# A Nanobody Against an Arthrobacter tRNA Ribosyltransferase

An arginine sits in a loop just past the end of a helix, a positive charge in a stretch rich in glutamate and glycine. It belongs to the target of this study, S-adenosylmethionine tRNA ribosyltransferase from Arthrobacter, of which the sequence below may be a single domain. The binder was a nanobody of 121 residues, numbered here sequentially rather than by an antibody scheme.

Target: MPDHPSESELRAEILRIAEQRGPEKTLCPSDAARSIDGGTWRDLMPAARRLAFDLAAEGRVEVTQHGEGVDRDARGPIRIRWVGPPGSA

Starting nanobody: QWQLVESGGGLVQAGGSLRLSCTASGFSVSTNNVGWYRQTAGNEREWVAFIYLGGNIVYADSVEGRFTISRDNAKNTVYLQMNSLKPEDTAVYYCAANLRVSRRGPYETYWGQGTPVTVSS

Co-folded model of the target and the binder:
């Protein structure tokens, strides 16, 4: 369920950056948070992390640590990788 | 061993219909991202339709409204129903899946052999 407006924007931004970087590169949650709100982006970090795992459960991204897939119980920094169809139409 | 085997391609008149099938073995179509790509002569493969692990379906703009992707989990098969076919839909159609080779590795895209579709005017 939604989708607090800022969470909706954050979810969309995670997807946008992940797709832009492609399946060969990753982003961290702070990349999306800073893109939305440069001044208070740290407040968005818990939501960004949660949304990353939500998107992974949907098959849209992969969440990794040290290149290996992890689940929500993982501790420490995560990376996010695009899993969707490669390239543009 | 993981396999994707396409069938159902052929020659069809413009305005006609074809149904492509892709049967997977070694993994489940219900727990992986699966879909279809196509490749025309002289071009890179382009995605056509995809079912994400969570059930979301996406279509390329050029086929939306004309093509329908579906799956039959009991048969471990993904279908592409292609209606209102146009000559520009002529291509080799590939079934594809996003699979993880090992728990430690990233997801990779695996391809079937391809099934040719020719749409004549």
């Amino acid at each position: 369920m939604p989708d607090h407006p800022s969470e909706s924007e954050l979810r969309a931004e995670i997807l946008r950056i992940a797709e832009q970087r492609g399946p060969e590169k990753t982003l961290c949650p702070s990349d999306a948070a800073r893109s939305i709100d440069g001044g208070t982006w740290r407040d968005l970090m818990p939501a960004a992390r949660r949304l990353a795992f939500d998107l992974a459960a949907e098959g849209r991204v992969e969440v990794t640590q040290h290149g290996e897939g992890v689940d929500r119980d993982a501790r420490g920094p995560i990376r996010i990788r695009w899993v969707g169809p490669p390239g543009s139409a | 061993q993981w396999q994707l085997v396409e069938s159902g391609g052929g020659l069809v008149q413009a305005g006609g219909s074809l149904r492509l099938s892709c049967t997977a073995s070694g993994f489940s179509v219900s727990t992986n991202n699966v879909g279809w790509y196509r490749q025309t002569a002289g071009n890179e493969r382009e995605w056509v339709a995809f079912i994400y692990l969570g059930g979301n379906i996406v279509y390329a703009d050029s086929v939306e409204g004309r093509f329908t992707i579906s799956r039959d989990n009991a048969k471990n098969t993904v279908y592409l129903q292609m209606n209102s076919l146009k000559p520009e839909d002529t291509a080799v159609y590939y079934c594809a899946a996003n699979l993880r080779v090992s728990r430690r590795g990233p997801y990779e895209t695996y391809w079937g052999q391809g099934t040719p579709v020719t749409v004549s005017s």

Every structure and every effect on binding came from computation, not experiment. Each mutant was made from the best design so far, the incumbent, and compared with it.

## The binding loops and the end of the target helix

Together, the nanobody mutations Asn33 to Leu, Leu53 to Val and Asn98 to Asp weakened predicted binding. They lay in CDR1, CDR2 and CDR3 respectively, the three binding loops. Neither the start nor the mutant could be placed reliably on the target, so no contacts explained the loss.

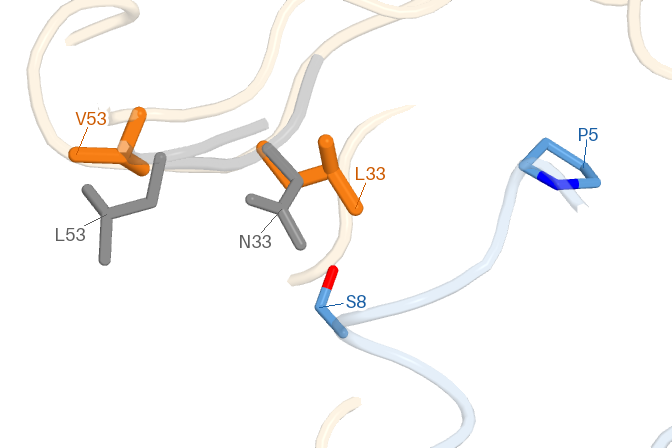
Leu53 to Val and Asn33 to Leu with target Pro5 and Ser8, the old binder laid onto the new pose; old side chains are gray, new ones orange and target residues blue. The close-ups each come from a single predicted structure, whose polar contacts are dashed; only those that persist from model to model count as bonds in the text.

With Leu53 to Lys alone, the modelled interaction gained strength over the incumbent. The nanobody now took a defined position, with Lys53 against target Ala57 and Gly59, where the helix gives way to the loop. The carboxyl end of a helix exposes backbone oxygens, and this one also carries Glu58, so a positive side chain plausibly suited it better than leucine. Lys53 was carried forward.

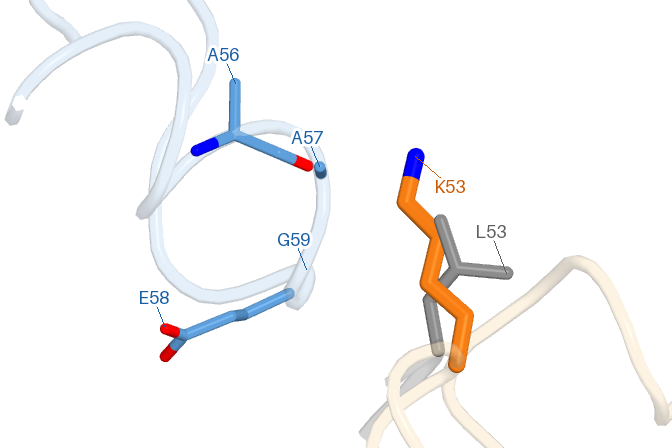
Leu53 to Lys with target Ala56, Ala57, Glu58 and Gly59.

When Arg103 was mutated to Asn in CDR3, predicted binding stayed about level. The arginine had formed a salt bridge with target Glu68, which asparagine only grazed, and binder Arg100 now lay near the like charge of target Arg81. This bridge seemed dispensable, perhaps because binder Arg104 could also pair with Glu68. The incumbent kept Arg103.

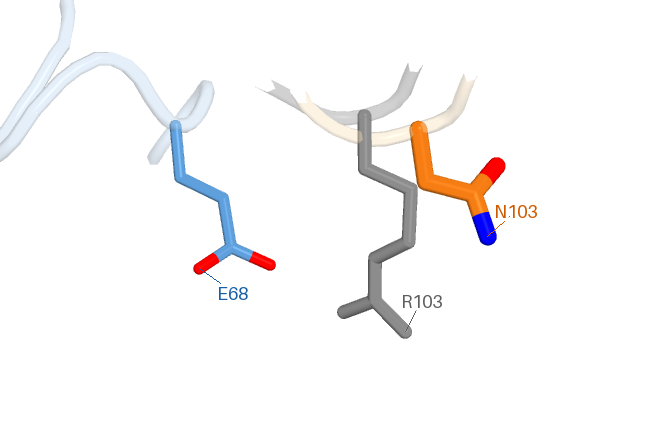
Arg103 to Asn with target Glu68.

Per the model, Asn33 to Asp with Arg104 to Lys probably lowered affinity sharply. Binder Asn33 had hydrogen-bonded to the backbone of target Gly59, and Arg104 had lain against Glu68 in a salt bridge. The mutant had no dependable placement. Aspartate lacks asparagine's donor group and lysine lacks arginine's broad guanidinium, so either seemingly mild mutation could have been responsible.

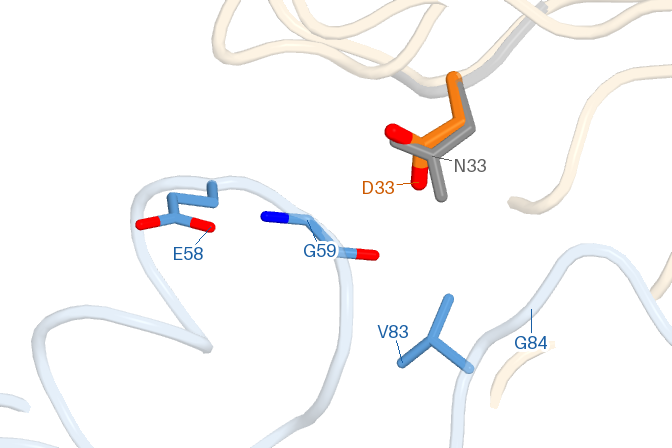
Asn33 to Asp, laid onto the earlier pose, with target Glu58, Gly59, Val83 and Gly84.

Lys53 to Gln was a setback for predicted binding. Lysine had rested on target Ala57 and Gly59, whereas glutamine left the nanobody's position uncertain. Since glutamine is also long and polar, the missing charge was a likely cause.

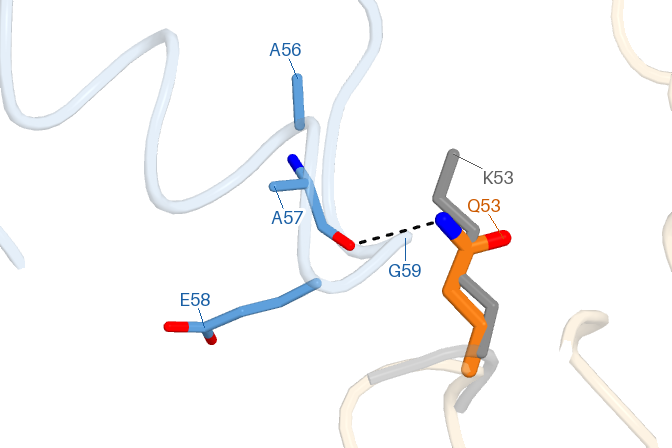
Lys53 to Gln with target Ala56, Ala57, Glu58 and Gly59.

## CDR2 and the surface around target Arg60

The Tyr52 to Gln mutant was predicted to bind far more weakly than the incumbent. Binder Tyr52 had hydrogen-bonded to target Arg60 while lying against Arg60, Gly84 and Pro85. Glutamine gave no credible complex, presumably because an amide can supply a hydrogen bond but cannot cover the same surface as a ring.

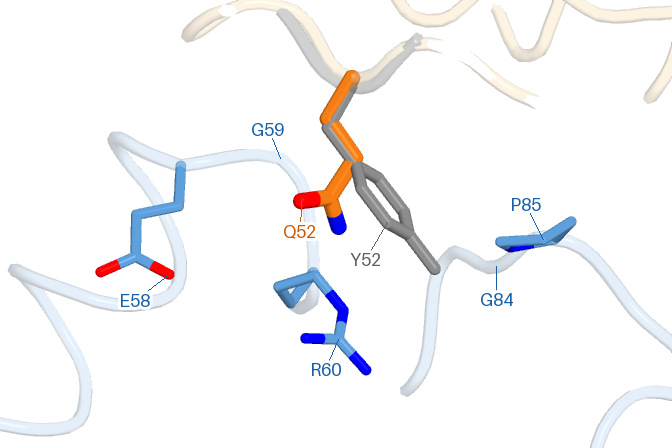
Tyr52 to Gln, laid onto the earlier pose, with target Arg60, Gly84 and Pro85.

Asn33 to Tyr with Tyr52 to Ile greatly weakened computed binding. The first put a bulky ring where a small amide had met the backbone of target Gly59, and the second took the ring away from Arg60 and Pro85. No clear arrangement emerged, and the two effects could not be separated.

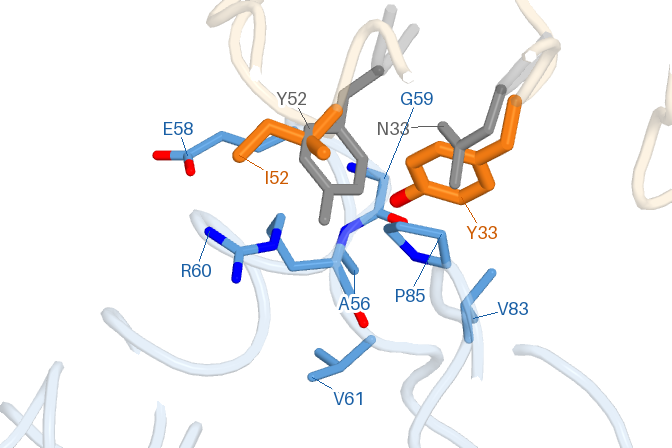
Tyr52 to Ile and Asn33 to Tyr, laid onto the earlier pose, with target Gly59, Arg60, Val83 and Pro85.

With Tyr52 to Thr and Gly54 to Met, the modelled interaction lost much of its strength. Binder Gly54 had shared a backbone hydrogen bond with target Glu58, and the mutant could not be positioned with confidence. Threonine was probably too short to replace the ring, while methionine may have crowded the turn.

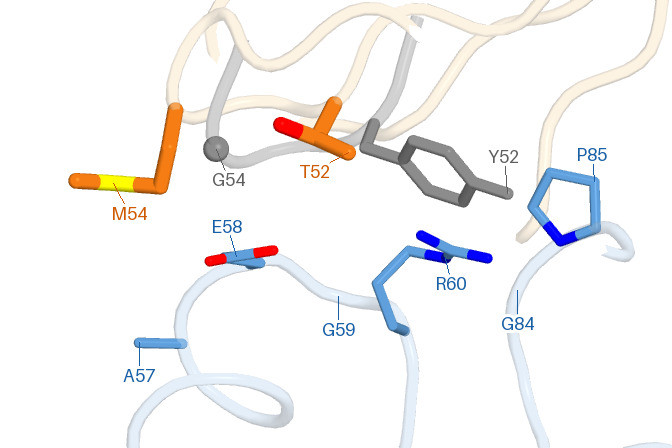
Tyr52 to Thr and Gly54 to Met with target Glu58, Arg60 and Pro85.

When Tyr52 became Glu and Asn98 became Leu, predicted binding fell steeply. Binder Asn98 had touched target Val83, but the mutant's contacts were unresolved. Although glutamate could in principle pair with target Arg60, in this combination it appeared to be no substitute for the ring.

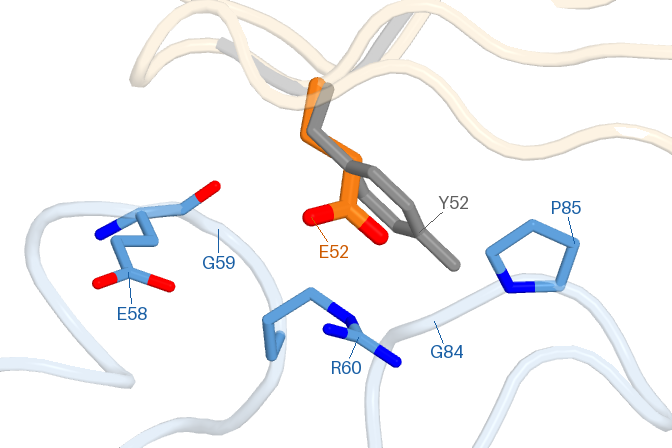
Tyr52 to Glu with target Glu58, Arg60 and Pro85.

According to the model, Gly54 to Asn with Asn56 to Asp probably raised affinity. Binder Asn54 lay against target Glu58, in place of glycine's backbone hydrogen bond. Binder Asn56 had scarcely reached Glu58, whereas Asp56 formed a salt bridge with target Arg60. That pairing may have outweighed the aspartate's closeness to the like charge of Glu58, though neither mutation was tested alone. Both entered the incumbent.

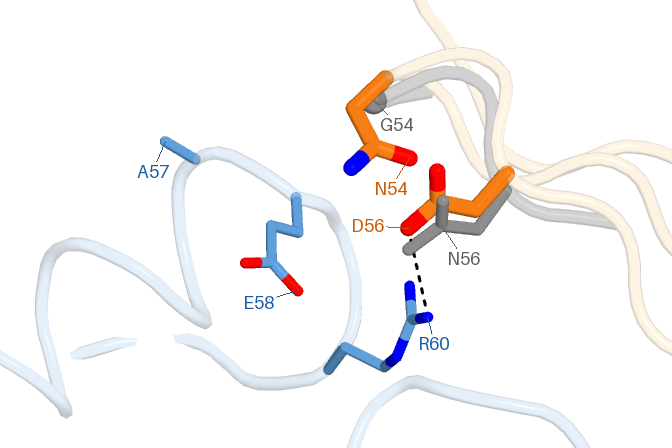
Gly54 to Asn and Asn56 to Asp with target Ala57, Glu58 and Arg60.

Introduced by itself, Tyr52 to Thr was a severe setback for computed binding. In the new incumbent the tyrosine still covered target Arg60 and Pro85, but its hydrogen bond went to Ser88. Threonine left no trustworthy placement, suggesting that a hydroxyl was of little use without the ring's surface and reach.

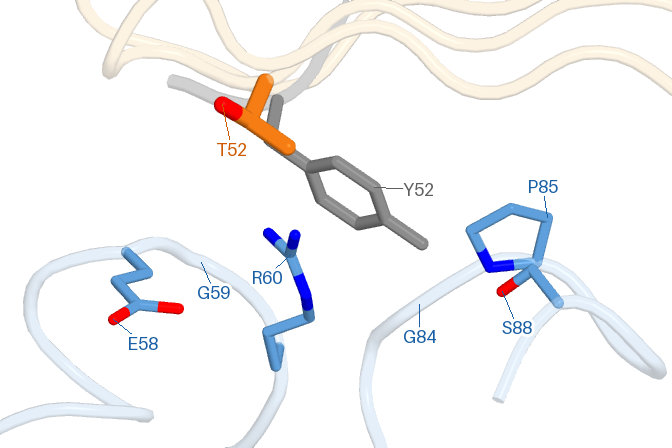
Tyr52 to Thr, laid onto the earlier pose, with target Arg60, Pro85 and Ser88.

## CDR3 and the target's proline loop

The mutant combining Asn98 to Gly, Leu99 to Val and Gly105 to Ser was predicted to bind more tightly than the incumbent. None of the new residues touched the target steadily, although Asn98 had met target Val83 and Gly105 had brushed Glu62.

The new contacts lay elsewhere. Binder Asn33 hydrogen-bonded to the backbone of target Val83, binder Phe50 settled on Gly84, and binder Arg100 bonded to the backbone of Gly67. A reshaped CDR3 may have let its neighbours sit closer. All three mutations were kept, their separate contributions unknown.

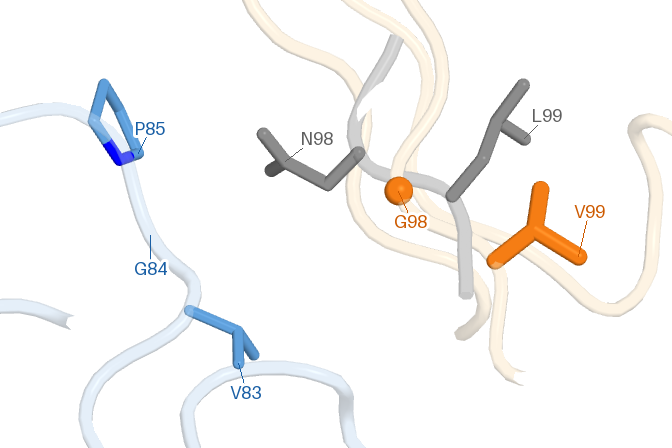
Asn98 to Gly and Leu99 to Val with target Val83, Gly84 and Pro85.

With Phe50 to Asn and Tyr107 to Trp, the modelled interaction lost strength. Tryptophan lay on target Glu62 and Val83 as tyrosine had, while Asn50 kept phenylalanine's contact with Pro85 but not with Gly84. Hydrogen bonds to the target backbone also disappeared, between framework Trp47 and Pro86 and between binder Asn54 and Glu58. The contacts hinted at position 50, but the larger ring at 107 could also have shifted the fit.

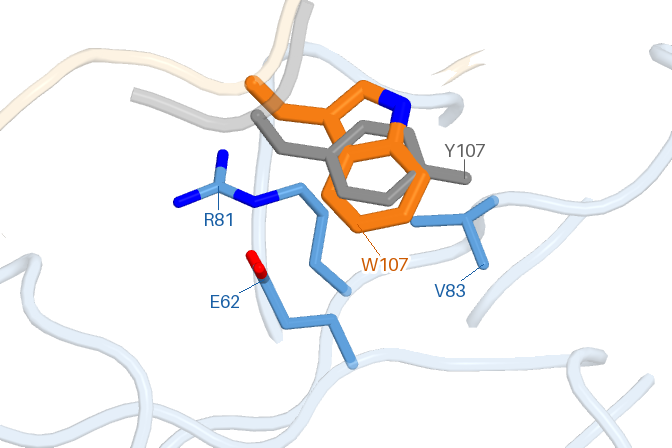
Tyr107 to Trp with target Glu62, Arg81 and Val83.

## Charged and aromatic positions across the interface

When Lys53 was mutated to Arg, predicted binding hardly moved. Both residues hydrogen-bonded to the backbone of target Ala56 and touched Gly59, although arginine gave up lysine's contacts with Ala57 and Glu58. This fitted a preference for a long, positive side chain at the helix end. The incumbent retained lysine.

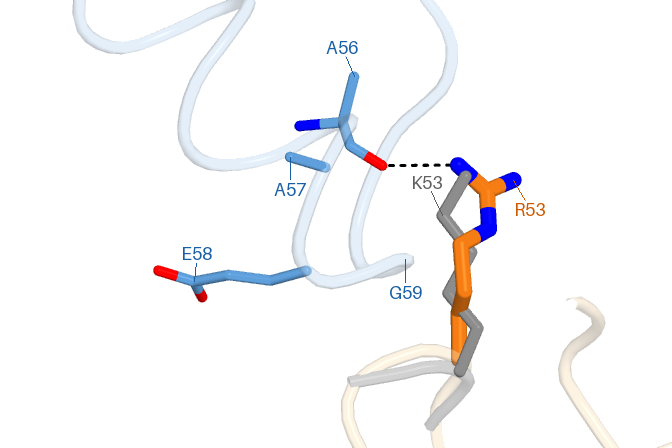
Lys53 to Arg with target Ala56, Ala57, Glu58 and Gly59.

In the model, Phe50 to Leu, Tyr52 to Thr and Tyr107 to Glu together probably cut affinity by a wide margin. The rings had covered target Gly59, Arg60, Glu62 and Val83 through Pro85, and without them no convincing complex formed. Thr52 had been very costly alone, so little could be inferred about the other two mutations.

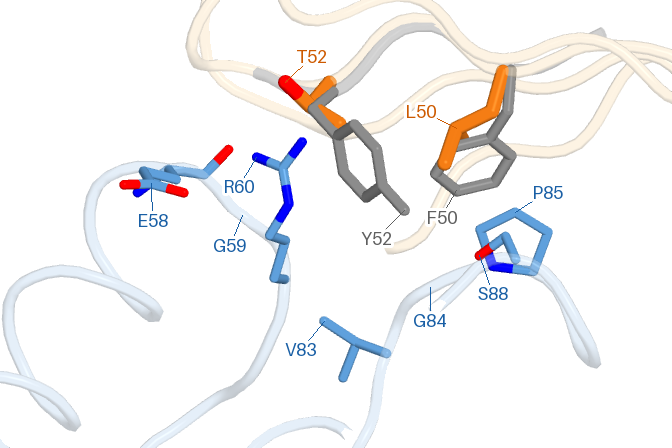
Tyr52 to Thr and Phe50 to Leu, laid onto the earlier pose, with target Arg60, Gly84 and Pro85.

Tyr52 to Asn was a major setback for predicted binding. Tyrosine had spanned target Gly59, Arg60 and Pro85 and bonded to Ser88, whereas asparagine left the placement in doubt. As with glutamine, an amide apparently could not do the ring's work.

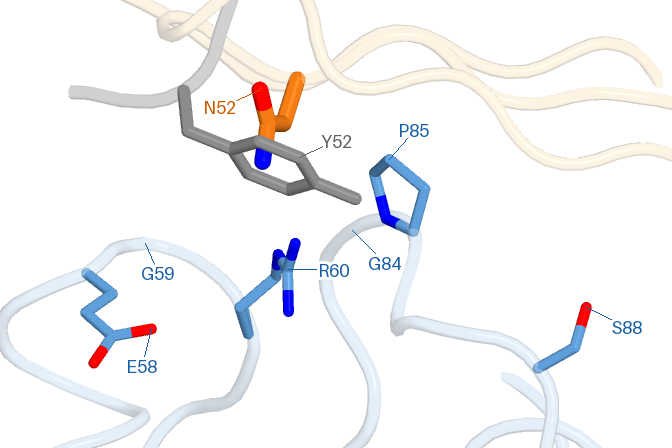
Tyr52 to Asn with target Gly59, Arg60, Pro85 and Ser88.

The mutant carrying Tyr52 to Thr, Asn54 to Gln and Tyr107 to Asp was expected to bind far more weakly than the incumbent. Binder Asn54 had lain against target Glu58, by now with a backbone hydrogen bond as well, and Tyr107 against Glu62 and Val83. The mutant found no settled position. Aspartate may have repelled Glu62, but losing Tyr52 could have sufficed.

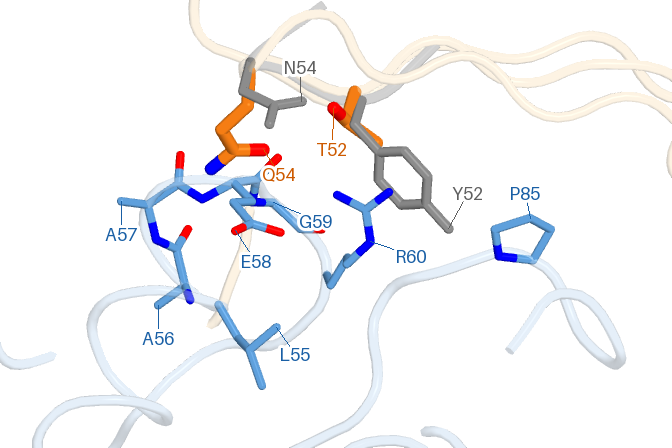
Tyr52 to Thr and Asn54 to Gln, laid onto the earlier pose, with target Glu58, Arg60 and Pro85.

Asp56 to Arg, Val101 to Thr and Arg104 to Gly together weakened computed binding greatly. Binder Val101 had made no lasting contact, but Asp56 and Arg104 had formed salt bridges with target Arg60 and Glu68 respectively. The mutant could not be placed reliably, plausibly because both pairings were removed and a positive charge was set near Arg60.

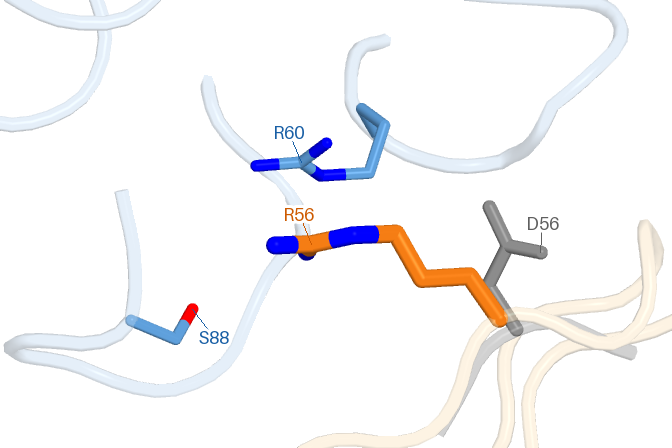
Asp56 to Arg with target Arg60 and Ser88.

## The interface as a whole

The best design carried Leu53 to Lys, Gly54 to Asn, Asn56 to Asp, Asn98 to Gly, Leu99 to Val and Gly105 to Ser. It was predicted to bind far better than the start, with moderate confidence in its interface.

Final nanobody: QWQLVESGGGLVQAGGSLRLSCTASGFSVSTNNVGWYRQTAGNEREWVAFIYKNGDIVYADSVEGRFTISRDNAKNTVYLQMNSLKPEDTAVYYCAAGVRVSRRSPYETYWGQGTPVTVSS

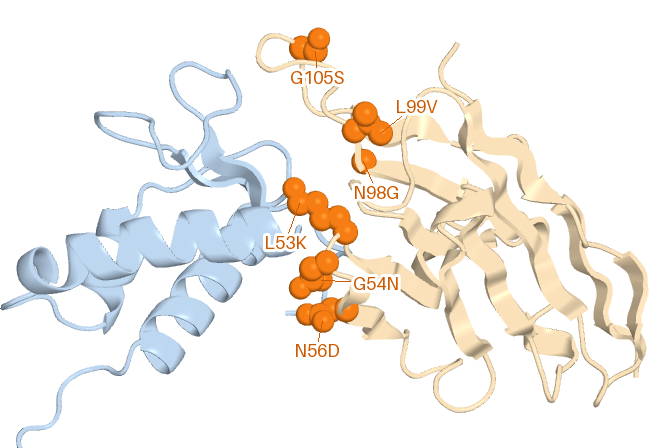
The whole final complex, with the target pale blue, the binder pale orange and side chains that differ from the start as orange spheres.

Above all, the predictions favored tyrosine at binder position 52, lying across target Gly59, Arg60 and Pro85. Binder Trp47, Phe50 and Tyr107 extended this aromatic cover along the target's proline loop, while the small amide of Asn33 bonded to exposed backbone, though none of these was tested singly.

Around that centre, the predictions favored complementary charge. The clearest case was Lys or Arg at binder position 53, facing the helix end. Combined mutations supported Asp56 opposite target Arg60, alongside Asn54, and Arg104 opposite target Glu68. Binder Arg100, never mutated, paired with target Glu62, whereas position 103 tolerated asparagine. Binder Gly98, Val99 and Ser105 seemed to help indirectly, as a set.

The changes to avoid, by these predictions, were removing the ring at 52, neutralizing 53 and, less certainly, stripping the neighbouring rings, replacing Asn33 or disrupting the salt bridges at 56 and 104.